A loop histidine, next to a glutamate and just beyond a helix bearing a phenylalanine and an arginine, marked the site on the bacterial thiol-disulfide oxidoreductase ResA against which a nanobody was designed. Every structure and binding effect described here was predicted by computation, not measured.

Target sequence: MPVEVGMKAPTFALLDAAEGERHSLEEALQRGPVVLAIYKASCQASKTAMPFLERIFRAYPHERLTVWGIAQDSANVTRSFMRRYGVSFPVLLDQDDYAVSRAFDIPATPTIVLIDRDGTVLWQAAGFQKAAMTELSRRVAELLGVEPVDVVAGTDDVPDWVPG

Starting nanobody, numbered sequentially rather than by an antibody scheme: QVQLVESGGGLVQAEGSLRLSCLVSGDLFDRGVLGWYRQAPGKQREFVARIVGDSNIFYADSVRGRFTISKDNSKKTLYLQMGSLQPEDTAVYYCRLKFYEVYWGQGTQVTVSS

The predicted pose of the binder on its target:
Amino acid sequence: MPVEVGMKAPTFALLDAAEGERHSLEEALQRGPVVLAIYKASCQASKTAMPFLERIFRAYPHERLTVWGIAQDSANVTRSFMRRYGVSFPVLLDQDDYAVSRAFDIPATPTIVLIDRDGTVLWQAAGFQKAAMTELSRRVAELLGVEPVDVVAGTDDVPDWVPG
Amino acid sequence: QVQLVESGGGLVQAEGSLRLSCLVSGDLFDRGVLGWYRQAPGKQREFVARIVGDSNIFYADSVRGRFTISKDNSKKTLYLQMGSLQPEDTAVYYCRLKFYEVYWGQGTQVTVSS
């Protein structure tokens, strides 16, 4: 069954692609909310979404917000994807039989999830929509008590929707 | 082809100041997370400060209020202004850039005498 709004997110720990550093969802939630995107490098919707998540990563205080990619690809493919699409937030490798992707039971890539400090899923979206990126930014800002940043500004050459 | 070169280290008296510089060659200066780490003898390398973009800054608790991270985009240079230095700040200071990979400088020694 797919992880849905109101459910507790499955916990996990994975290594990042950039340097092999271990990242734990349980530990990250102690610092604040988590945005994660479970994705595949060959997916056009994933390619379209990641730059918008980079805008969110750059817009909000890092000591209170964690942003991760969860890649279904090898370390080398993931690092190449990060370079090409300008992803500077950690991307974690779901290489152990896709355990995290299977635990979340995602319907499509990308699946983007906002998780509150208590582990509750507050919001999710599959595929890419500009409207979903606006809503995610608004919800993150609300959780952090800051002004929302318009992450879709200046993107009129990007389609409004790309199916997953 | 990214190289990080630190400078500005040296010997300083307690309560003194130093400014560290890190020149980033190559095309990644604006694309990653830039930061400073330090390693005292016999200890693990520890986080000091980082900056994302022009103003998204975070400090370790041990240096907050005493150190200031900044950068000059035209010179592709990251800075660490260190004030109110204490002997426990003695370490090799490393410049770091994290993007799809992590790049480290070779380090610059800072020694604070009592």

The binder's CDR2 initially lay against target His62 and Glu63, and its CDR1 against target Phe57 and Arg58. CDR3 spanned the target's acidic cluster of Asp16, Glu19 and Glu21 and its stretch from Arg79 to Ser88. All edits were made in the binder.

The first variant, Arg50→Lys, changed a CDR2 residue that only grazed target His62 and Glu63. With lysine swapped in, the nanobody was predicted to bind much like the starting design, which was retained. Lys50 made no stable contact and binder Asn56 lost its hydrogen bond to target His62, apparently at little cost.

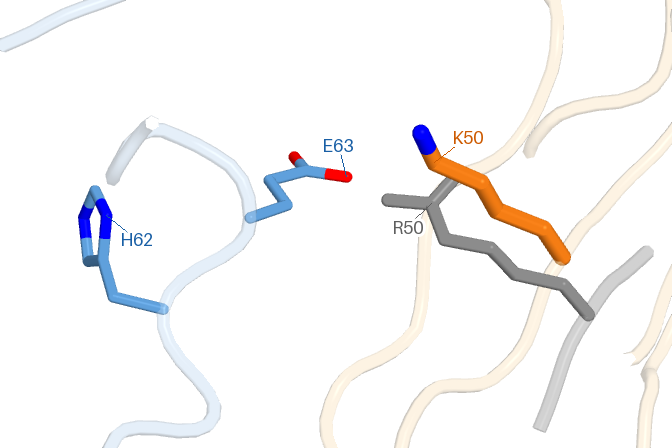
Arg50→Lys, with the old side chain in gray, the new one in orange, and target His62 and Glu63 in blue. In every panel, a dashed line is a polar contact in that particular model; a bond that most other predictions lack is treated as absent in the text.

Gly53→Arg + Tyr100→Gln replaced a CDR2 glycine at the edge of target Arg58 and a CDR3 ring resting on target Arg79, Met82 and Arg83. Its computed binding was judged far worse, and no reliable complex emerged. Charge repulsion near target Arg58 or loss of the ring could have been responsible.

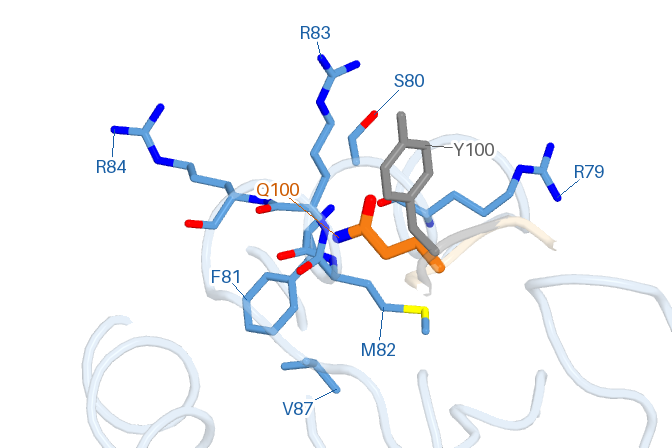
Tyr100→Gln, laid onto the earlier design's pose, near target Arg79, Met82 and Arg83.

Lys98→Glu + Glu101→Arg reversed two CDR3 charges. Lys98 had formed salt bridges with target Asp16, Glu19 and Glu21, while Glu101 had brushed target Ala18 and Arg79. The nanobody ended up with far worse predicted binding and could not be placed with confidence. Each new charge would have faced a like charge, suggesting repulsion.

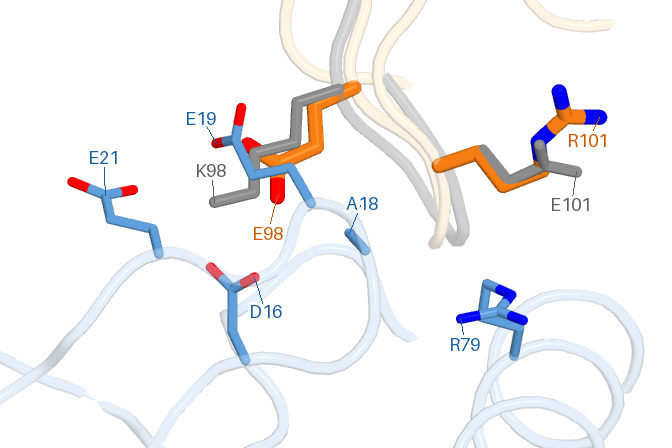
Lys98→Glu + Glu101→Arg, laid onto the earlier design's pose, with target Asp16, Glu19, Glu21 and Arg79.

Val52→Ile enlarged a CDR2 side chain lying against target Arg58 and His62. The swap gave a stronger predicted binder, which became the best design so far. Ile52 kept both contacts and reached target Phe57, so the extra carbon probably extended the hydrophobic packing.

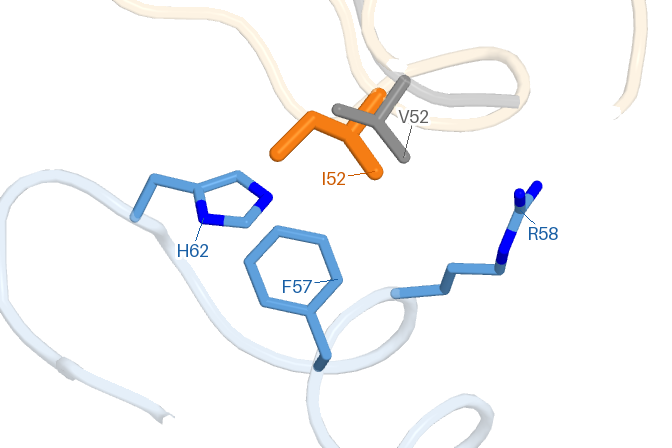
Val52→Ile with target Phe57, Arg58 and His62.

On that background, Lys98→Arg altered the lysine paired with the target's acidic cluster. Computed binding was judged better, and the edit was carried forward. Arg98 gave up the salt bridges for a hydrogen bond to the backbone of target Ser88 and packing against Pro90, while binder Val102 gained contact with target Ala18. Arginine's flat guanidinium group may have suited this surface because it can both pack and donate hydrogen bonds.

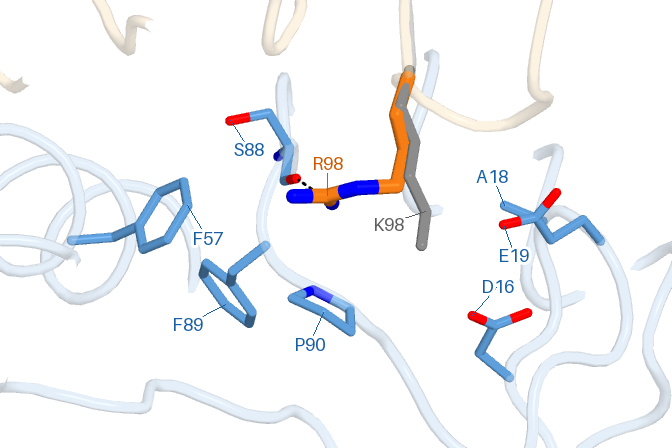
Lys98→Arg with target Asp16, Glu19, Ser88 and Pro90.

Phe58→Leu + Arg98→Leu removed a CDR2 ring lying on target His62 and Glu63, along with the arginine contacting target Ser88 and Pro90. Predicted binding ended up far worse, with no dependable pose. Leucine offers neither a ring nor a side-chain hydrogen bond, but this variant alone could not apportion the loss.

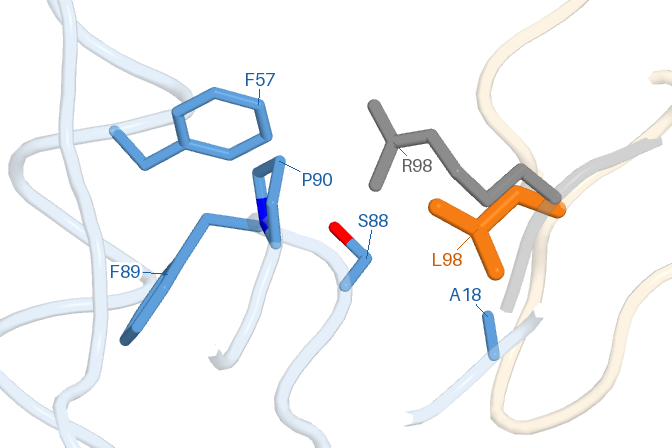
Arg98→Leu with target Ala18, Ser88 and Pro90.

Val33→Phe + Tyr100→Phe changed the CDR1 valine touching target Phe57 and the tyrosine that rested on target Arg79, Met82 and Arg83 and now also hydrogen-bonded to Arg83. Swapping in both produced a far weaker predicted binder of uncertain placement. Crowding at position 33 and loss of the tyrosine hydroxyl were both plausible causes.

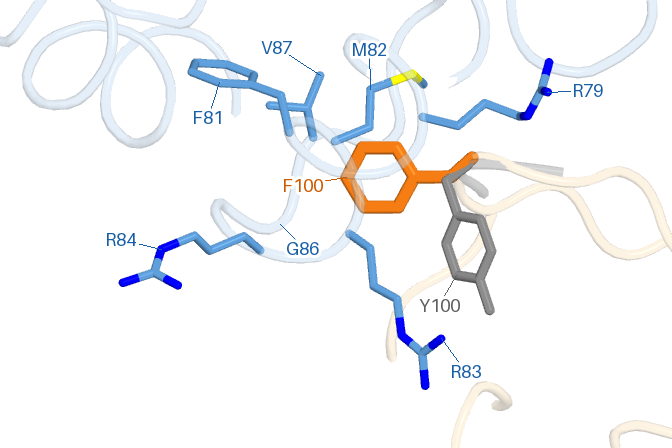
Tyr100→Phe, laid onto the earlier design's pose, near target Arg79, Met82 and Arg83.

Phe58→Leu was then tried alone, again replacing the ring on target His62 and Glu63. Against the best design so far, its computed binding was judged worse. Leu58 kept only the Glu63 contact, and binder framework residue Arg64 lost its salt bridge to that glutamate. A flat ring seemed the better partner for target His62. The milder loss also implied that Arg98→Leu had contributed to the earlier, larger one.

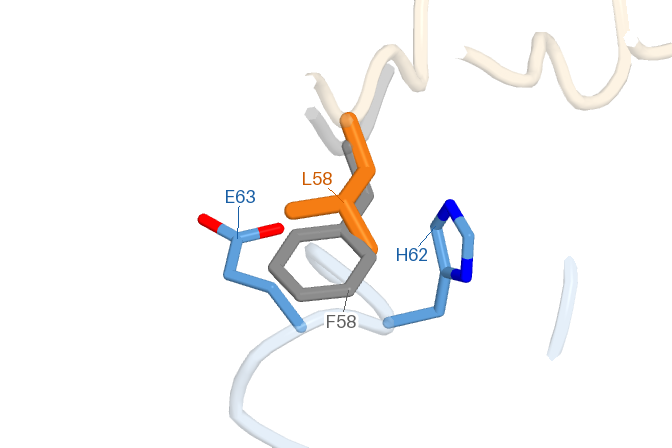
Phe58→Leu with target His62 and Glu63.

Arg96→Glu + Val102→Lys changed two CDR3 residues, the first salt-bridged to target Glu19 and the second packed against target Ala18 and Glu19. The nanobody ended up binding far worse in the prediction. Lys102 formed salt bridges with target Glu19 and Glu21, but Glu96 held no lasting contact and binder Arg98 came away from target Pro90. The new bridges apparently could not make up for an acid facing Glu19, although the edits were not tested separately.

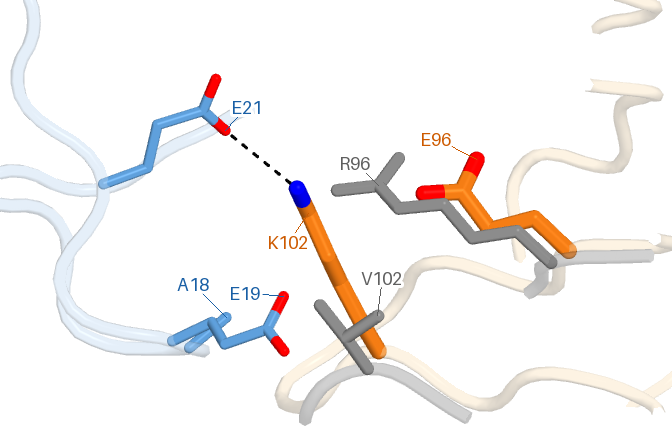
Arg96→Glu + Val102→Lys with target Ala18, Glu19 and Glu21.

Arg31→Leu + Phe58→Leu replaced the ring on target His62 and Glu63 together with a CDR1 arginine, which hydrogen-bonded through its backbone to target Arg58 and through its side chain to the backbone of target Arg83. These swaps gave a weaker predicted binder. Leu31 kept only the Arg58 bond, Leu58 touched only Glu63, and binder Arg50 and Ile52 lost target His62. Since Phe58→Leu alone had also fared worse, the effect of Arg31→Leu remained unclear.

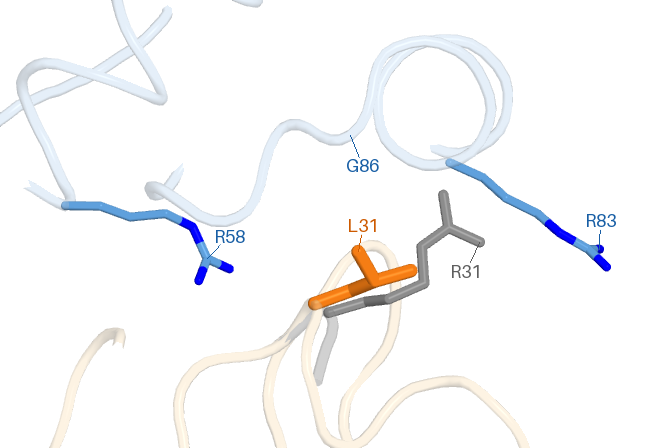
Arg31→Leu with target Arg58, Arg83 and Gly86.

Phe58→His + Arg96→Lys exchanged the ring on target His62 and Glu63 and the base paired with target Glu19. Computed binding was judged better, and both edits joined the best design so far. Each new residue kept its predecessor's contacts, while binder Arg98 traded its bond to target Ser88 for salt bridges with Asp16 and Glu19. Fuller pairing with the acidic cluster may explain the gain, though neither edit could be credited alone.

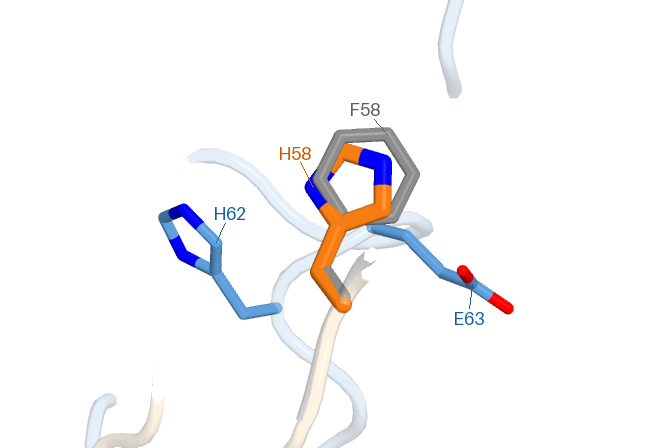
Phe58→His with target His62 and Glu63.

Gly53→Ala + Phe99→Trp enlarged the glycine skirting target Arg58 and the CDR3 ring seated among target Met82, Arg83, Gly86, Val87 and Ser88. Predicted binding ended up worse. Ala53 remained peripheral. Trp99 hydrogen-bonded to the Val87 backbone but packed only against Arg83 and Ser88, and binder Arg31 lost its bond to target Arg83. The larger ring probably fitted less well, though a cost from alanine was not excluded.

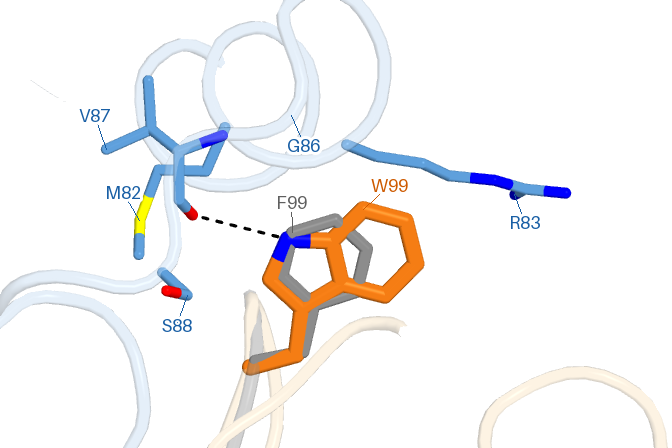
Phe99→Trp with target Met82, Arg83, Gly86, Val87 and Ser88.

Gly32→Pro changed a CDR1 residue in only faint contact with target Arg58 and Ser88. With proline swapped in, the nanobody was a far weaker predicted binder and had no reliable pose. Such slight contacts did not explain the loss, but proline's restricted backbone may have distorted the loop.

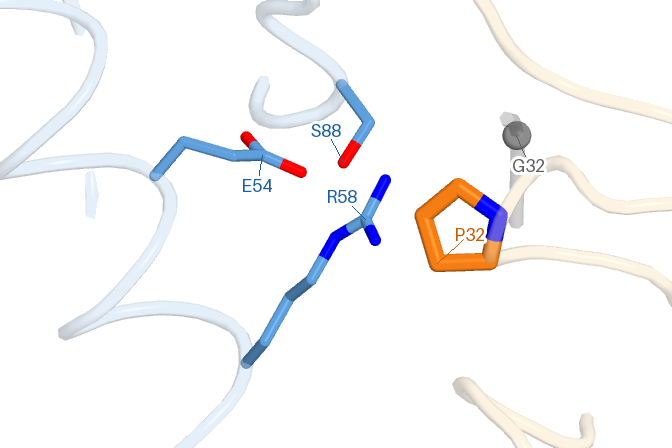
Gly32→Pro with target Glu54, Arg58 and Ser88.

His58→Lys + Arg98→Asn replaced the ring on target His62 and Glu63 and the arginine that bridged to target Asp16 and Glu19 and lay against Pro90. Its computed binding was judged far worse, and no trustworthy complex was obtained. Losing the ring, losing the long basic side chain at position 98, or both could account for this.

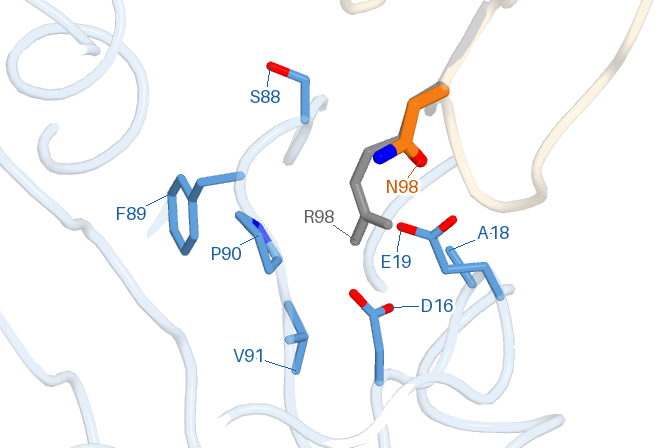
Arg98→Asn, laid onto the earlier design's pose, with target Asp16, Glu19 and Pro90.

Tyr59→Lys + Phe99→Glu altered a CDR2 tyrosine that scarcely reached target Glu63 and the ring covering target Met82, Arg83 and Gly86 to Ser88. The nanobody ended up with far worse predicted binding and no well-defined position on the target. Burying a carboxylate in place of the ring would probably be costly, though that edit was not isolated.

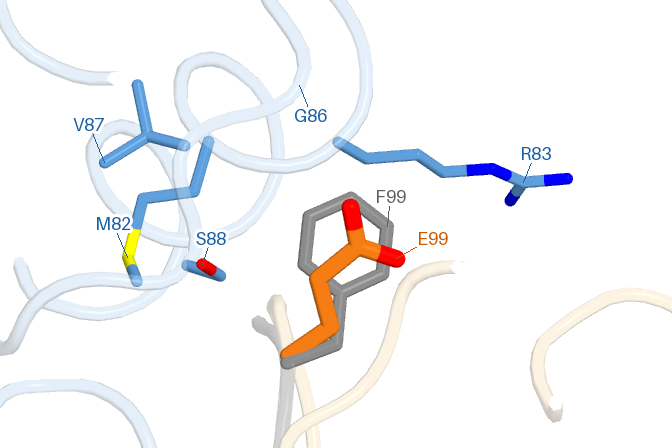
Phe99→Glu with target Met82, Arg83, Gly86, Val87 and Ser88.

Tyr59→Ser shortened the same tyrosine at the margin of target Glu63. With this swap, the nanobody was predicted to bind about as well as the best design so far, and the edit was not kept. Ser59 made no persistent contact, binder Asn56 stopped packing against target Pro61 and His62, and binder Arg64 lost its bridge to target Glu63. Those contacts appeared dispensable here.

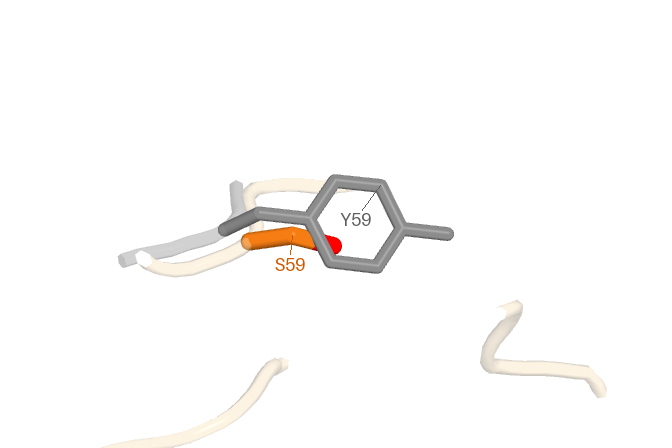
Tyr59→Ser, with no target residue close enough to be drawn.

The best design overall carried Val52→Ile + Phe58→His + Arg96→Lys + Lys98→Arg. It was predicted to bind far better than the starting nanobody, and its interface was modelled with confidence.

Final sequence: QVQLVESGGGLVQAEGSLRLSCLVSGDLFDRGVLGWYRQAPGKQREFVARIIGDSNIHYADSVRGRFTISKDNSKKTLYLQMGSLQPEDTAVYYCKLRFYEVYWGQGTQVTVSS

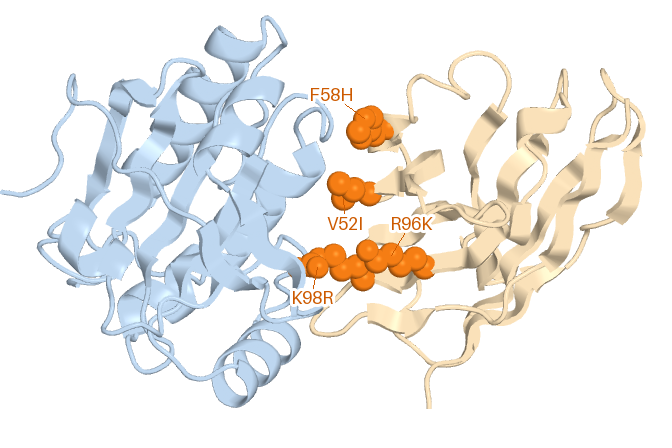
The final complex, with the target in pale blue, the binder in pale orange and the side chains that differ from the start as orange spheres.

Taken together, the predictions favored basic residues facing target Asp16 and Glu19, with the binder's Lys96 and Arg98 the best pairing tried. Beside them, they favored keeping Phe99 against target Met82, Arg83 and Gly86 to Ser88, and Tyr100 against target Arg79, Met82 and Arg83. Target Phe57 was best served by the branched hydrophobic side chains of binder Val33 and Ile52, and target His62 and Glu63 by a ring at binder position 58, histidine in the best design. Binder positions 50 and 59 tolerated lysine and serine, respectively.

The predictions disfavored proline at binder position 32 and leucine at 58. With less certainty, because the edits came in pairs, they also disfavored acids at 96, 98 or 99, neutral residues at 98, larger side chains at 33, 53 or 99, and replacement of Tyr100.